Researcher: The target is a DUF4404 family protein from Bacteroidota: MDALDLSRRLKVLRRTVEMLQTELRHGHMDDELVRRIDTQLEDGIATDPRSAGLRTQVDVLRESTLTPRPELLRDAIRACDKLKDAIEGVVSALR

The starting minibinder is: GIIYANILAESDDDDLSDGERYELLFNKTKEVVRQYVGQGPKYAVVLKDADFGLTADAYLSSSKEELEKLKEKLKKENPDKMAKFYEINQVFLN

Modelled complex:
Amino acid sequence: MDALDLSRRLKVLRRTVEMLQTELRHGHMDDELVRRIDTQLEDGIATDPRSAGLRTQVDVLRESTLTPRPELLRDAIRACDKLKDAIEGVVSALR
Amino acid sequence: GIIYANILAESDDDDLSDGERYELLFNKTKEVVRQYVGQGPKYAVVLKDADFGLTADAYLSSSKEELEKLKEKLKKENPDKMAKFYEINQVFLN
């Protein structure tokens, strides 16, 4: 996959993480957005050596959304921040 | 029945990020839905643009079943949008 195509996929992933984080800030854990993040990761991002490291951060995010307690939503919000930072790091390295 | 409300968020700032746009829409939705608190509805389905637009349609009801059926109908009729189900007390009342 060329770097431009990967960068575009990473930006789509970042947008989905933004949506999930906003829903979480308002107290809504959106399982559909979590599944969409997994699908986007597995569609070329996780298999490219330049971005494969993002799987660890997506796994952390997914784990943080499995418990339905309101206090754990803060952990999920922080996981969204870390994932966004990691995505930005990969995108910047591709330029 | 089902109460319908149109949601229109506004901003002077042309440089808003996608996340900022989504947050504005969410806050406007919260503002509008709160106007119906005490009139009966406990649940909402919100139909949102997938491209971070500032408009949405909100459908409010006391019947969870009616709104779940409506959500599925809206998803079929609007493949380019997102339909989200909310419990008003959990999400729109703090």

Where do they meet?

Modeller: Along a mostly helical face of the target, from R15 to R36. The binder's first helix covers target M19, T22, E23 and H26, while its fourth strand reaches target loop residues H28 and D30. All structures and effects on binding here are computed, not measured.

Researcher: Following Y22R, how does the binder compare with the starting design?

Modeller: It is predicted to bind far worse. Binder Y22, in the first helix, lies against target M19, T22 and E23 and hydrogen-bonds to that glutamate. Arginine yields no reliable complex, so a positive charge apparently cannot replace the ring.

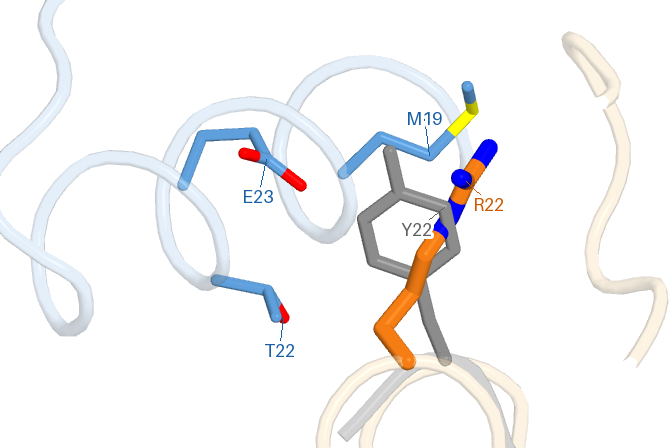
Y22R, with the old side chain gray, the new one orange, and target M19, T22 and E23 blue. Each close-up shows one of several predicted models, with close polar atoms joined by dashes; a bond that most other predictions lack is treated as absent in the text.

Researcher: Is binding preserved in the Y86F variant?

Modeller: No, predicted binding falls sharply. Binder Y86, on the fourth strand, rests against target E23 and H28. Phenylalanine lacks the hydroxyl that hydrogen-bonds to target E23, probably explaining why the binder cannot be placed confidently.

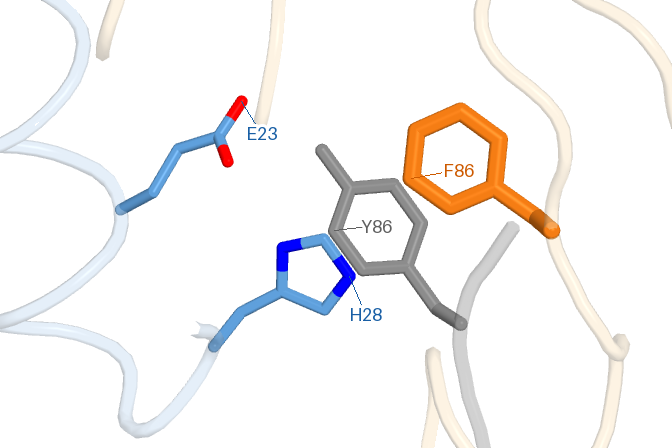
Y86F beside target E23 and H28.

Researcher: What happens with A5V+F26K?

Modeller: Predicted binding drops steeply, leaving no dependable pose. Binder A5, on the first strand, has no steady target contact, whereas F26, in the first helix, touches target T22, E23 and H26. Losing that ring is a plausible cause, but valine may contribute.

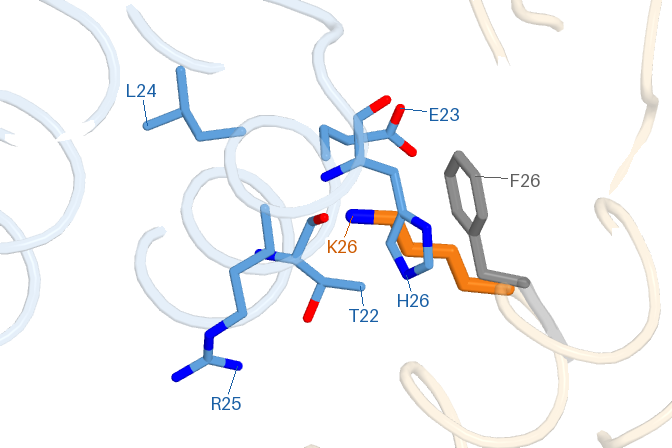
F26K overlaid on the earlier pose, near target T22, E23 and H26.

Researcher: How would you rate Y86W?

Modeller: Very harmful, according to the prediction. The binder's placement becomes uncertain. The bulkier tryptophan probably cannot reproduce tyrosine's hydrogen bond to target E23 while fitting against target H28.

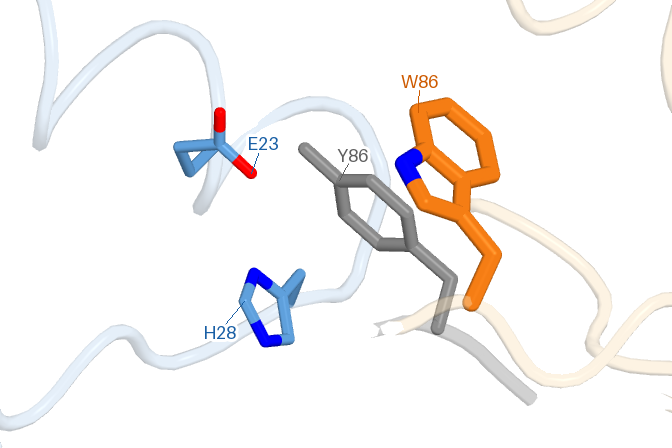
Y86W overlaid on the earlier pose, beside target E23 and H28.

Researcher: Following binder edit E23M, how does binding compare?

Modeller: It is predicted to be much weaker. The binder's own E23, in the first helix, contacts target T22 and hydrogen-bonds to target H26. Methionine gives no trustworthy complex, suggesting that the carboxylate matters.

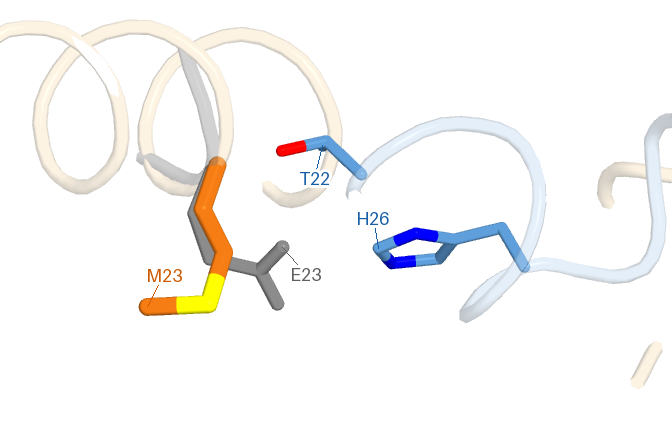
Binder E23M beside target T22 and H26.

Researcher: Does F52W+V91T preserve binding?

Modeller: No, modelled binding is greatly reduced. Binder loop residue F52 touches target R15 and M19; tryptophan keeps only R15. Binder position 91, in the third helix, only grazes the target either way. Binder K84 also loses its salt bridge to target E32. Neither edit can be blamed alone.

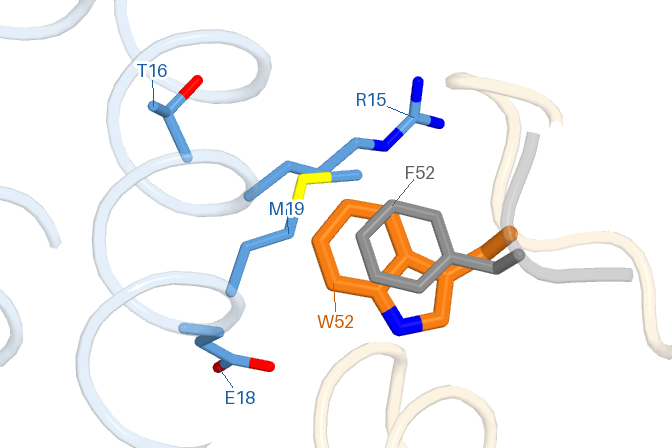
F52W near target R15, E18 and M19.

Researcher: What happens with F26R?

Modeller: Predicted binding goes down. Arginine forms a salt bridge with target E23 and a hydrogen bond with target H26, but the binder shifts, and its K48 and K30 lose their bonds to those same residues. The new interactions seem to displace existing ones.

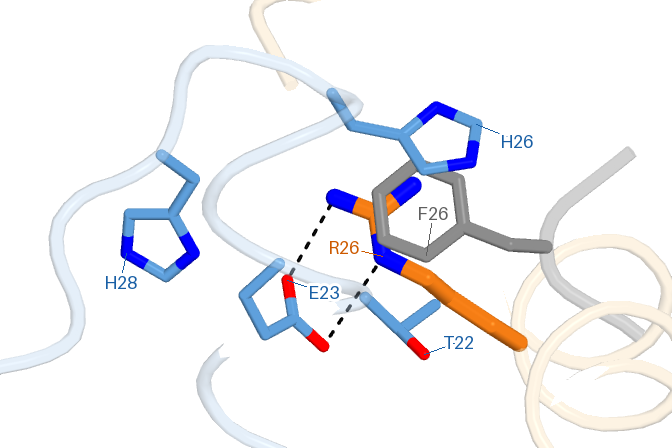
F26R among target T22, E23, H26 and H28.

Researcher: How does I7V+F26Y rate?

Modeller: Harmful, the prediction suggests. Binder position 7, on the first strand, has no steady target contact before or after. Binder Y26 gains a hydrogen bond to target E23 but leaves target T22. The contacts do not clearly explain the decline.

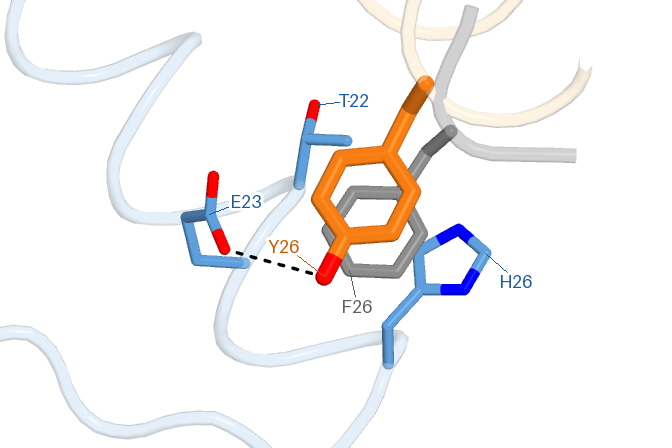
F26Y beside target T22, E23 and H26.

Researcher: Following K84I+Y86N, how does the binder compare?

Modeller: It is predicted to bind far worse, with no reliable placement. These fourth-strand edits remove both the lysine's salt bridges to target D30 and E32 and the tyrosine's contacts with target E23 and H28. Either could be responsible.

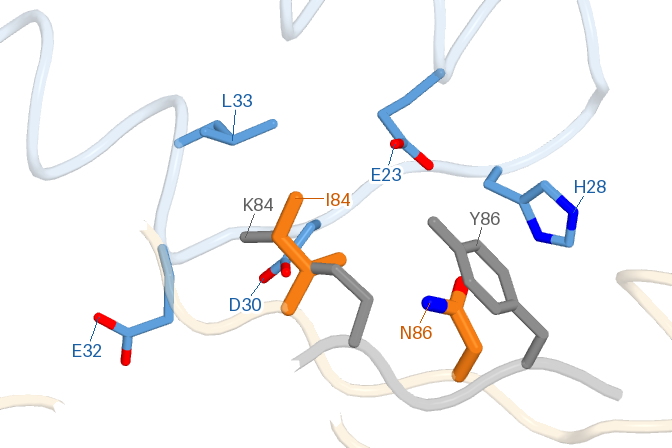
K84I+Y86N near target E23, H28, D30 and E32.

Researcher: Is binding preserved with Y86N alone?

Modeller: No, it is predicted to fall sharply, again without a dependable complex. Asparagine can hydrogen-bond, but is probably too short to replace tyrosine against target E23 and H28. The starting design remains the best design so far.

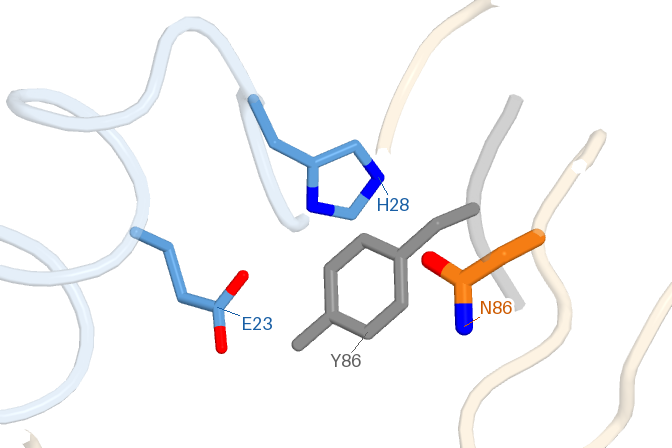
Y86N beside target E23 and H28.

Researcher: What happens with K84I alone?

Modeller: Predicted binding goes up. Isoleucine gives up the salt bridges but still touches target D30. Binder M82 now reaches target L33 and R36, and binder F85 gains a backbone hydrogen bond to target H28. The strand seems to settle more snugly, outweighing some lost first-helix contacts. K84I is carried forward.

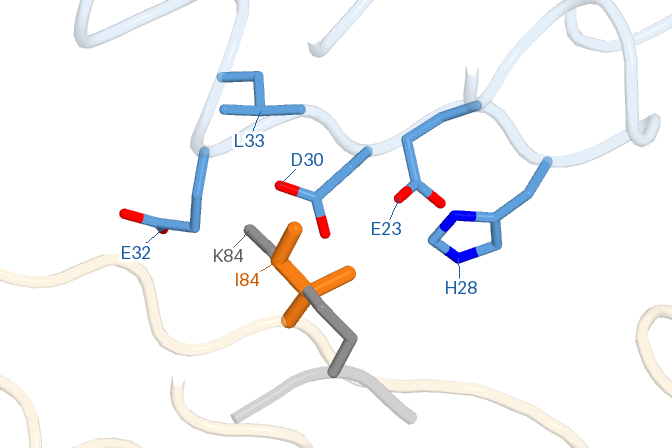
K84I near target H28, D30, E32 and L33.

Researcher: How would you rate adding F26Y to that design?

Modeller: Neutral for predicted binding, most likely. Either ring lies against target E23 and H26, and the hydroxyl adds no evident bond. Phenylalanine stays.

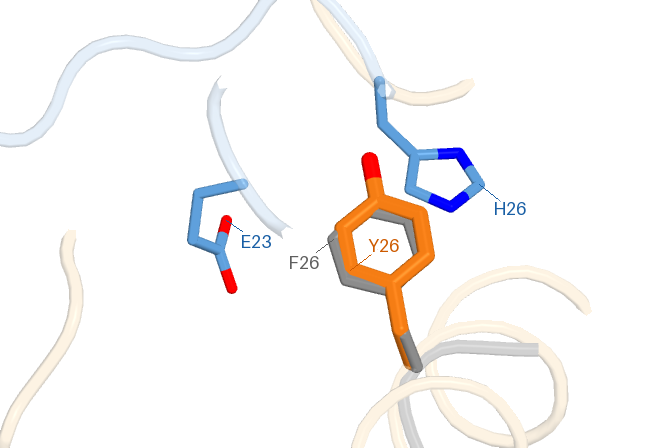
F26Y beside target E23 and H26.

Researcher: Following F26K, how does the binder compare with the best design so far?

Modeller: It is expected to bind worse. Lysine still touches target E23 and H26 and adds a salt bridge to the glutamate, but binder V91 loses contact with target H28. A flat ring seems to suit this surface better than a flexible, charged chain.

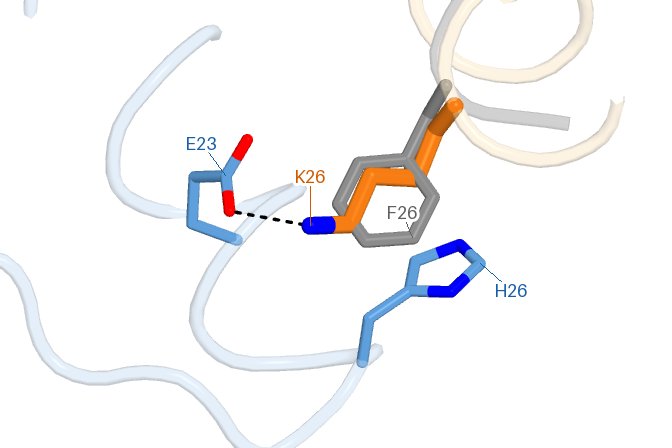
F26K beside target E23 and H26.

Researcher: Is binding preserved with F52L?

Modeller: Preserved and improved, in the prediction. Leucine keeps contact with target R15 and M19 while leaving target E18, and binder D18 regains a salt bridge to target R15. A smaller hydrophobic side chain may fit this loop better. F52L joins K84I.

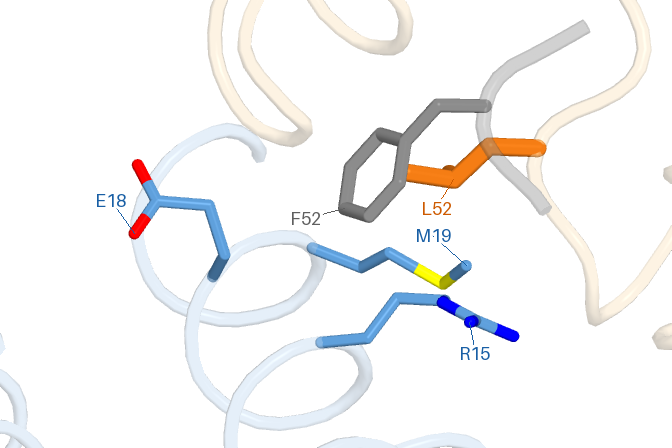
F52L near target R15, E18 and M19.

Researcher: What happens with A50P+D51E?

Modeller: Predicted binding rises. Both binder loop positions only brush the target, around R15. Binder K48 gains contact with target M19, and binder K71 a salt bridge to target E32. Meanwhile binder Y22 trades target E23 for E18, and binder L52 leaves target R15. Proline may stiffen the loop, but neither edit is isolated. Both are kept.

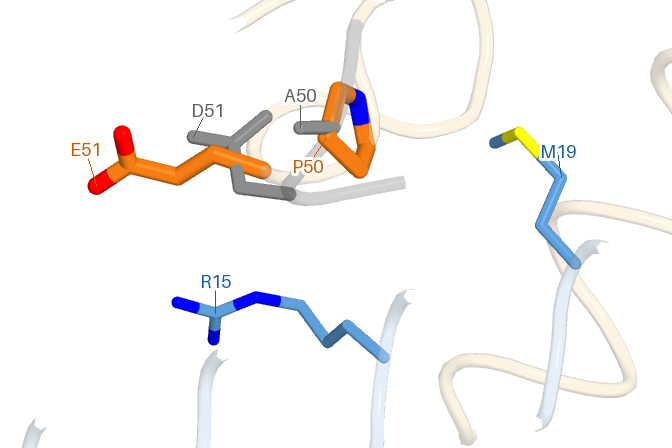
A50P+D51E near target R15 and M19, with the old binder overlaid on the new pose.

Researcher: How does the reversal I84K rate?

Modeller: Very harmful to predicted binding. Binder I84 now lies against target M19, E23 and D30. Lysine restores the salt bridges to target D30 and E32 but abandons M19 and E23, and binder P79 and K81 lose backbone hydrogen bonds to target R36. Close nonpolar packing appears worth more here than charge pairing.

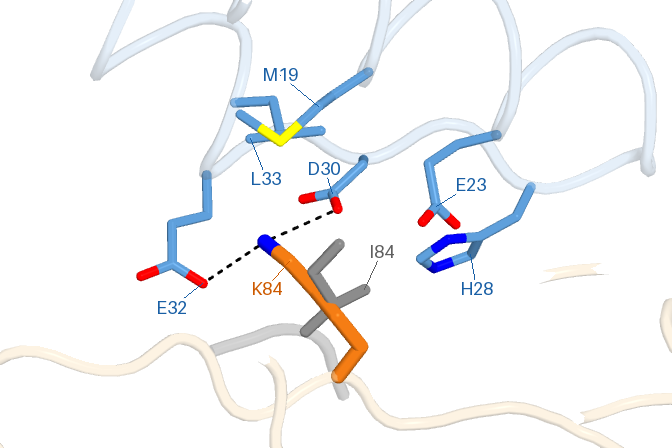
I84K near target M19, E23, D30 and E32.

Researcher: With F26K made in the best design so far, how does binding compare?

Modeller: It is predicted to be far weaker. The salt bridge to target E23 forms again, but binder V91 loses target H28 and binder I84 loses target D30. The ring may help seat the neighbouring parts of the interface.

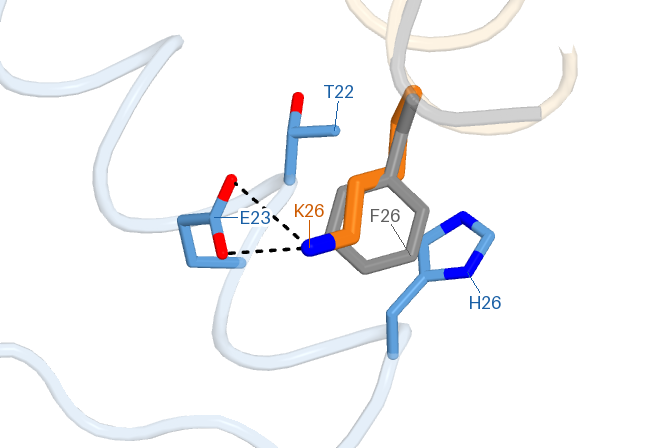
F26K beside target T22, E23 and H26.

Researcher: Does F85N preserve binding?

Modeller: No, computed binding is greatly reduced. This fourth-strand position keeps its backbone hydrogen bond to target H28 and adds one to target D30. However, binder K71 loses its salt bridge to target E32, and binder P79 its bond to target R36. Phenylalanine may brace the binder's own structure.

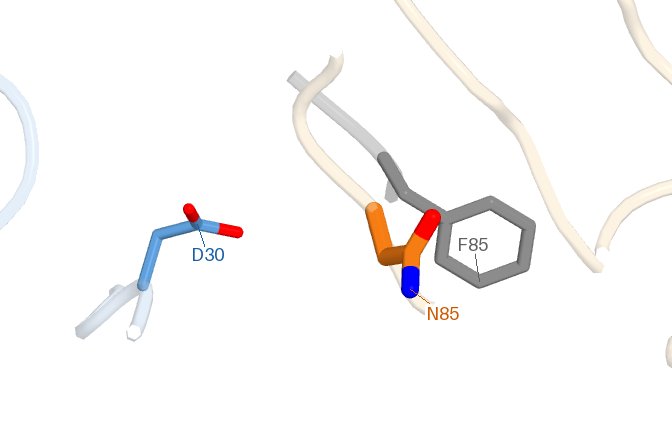
F85N beside target D30.

Researcher: Which design is best overall?

Modeller: The one carrying A50P+D51E+F52L+K84I, which has a confidently modelled interface and is predicted to bind far better than the start: GIIYANILAESDDDDLSDGERYELLFNKTKEVVRQYVGQGPKYAVVLKDPELGLTADAYLSSSKEELEKLKEKLKKENPDKMAIFYEINQVFLN

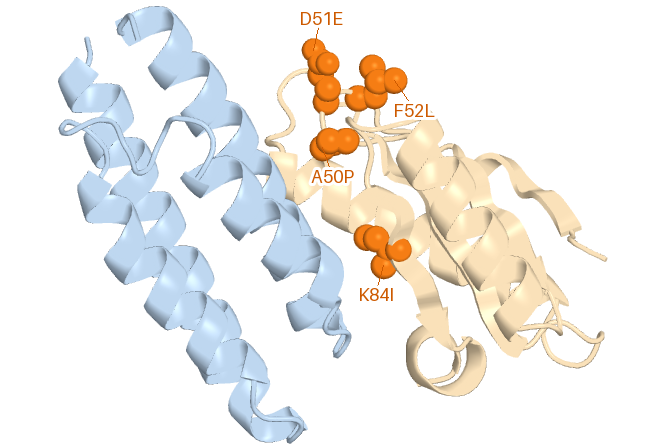
The final complex, with the target pale blue, the binder pale orange and the changed side chains as orange spheres.

Researcher: What does this target want from a binder?

Modeller: In the binder's first helix, the predictions favor Y22 against target M19 and T22, glutamate at 23 bonding to target H26, and an aromatic ring at 26. On the fourth strand, they favor isoleucine at 84 across target M19, E23 and D30, phenylalanine at 85, and specifically tyrosine at 86, bonding to target E23. In the binder's loop, they prefer leucine at 52, with P50 and E51 as a pair.

They argue against replacing the rings at binder positions 22 and 26 with positive charges, restoring lysine at 84, or putting asparagine at 85 or 86. On this surface, an added salt bridge or hydrogen bond seems a poor trade for a well-fitted hydrophobic side chain.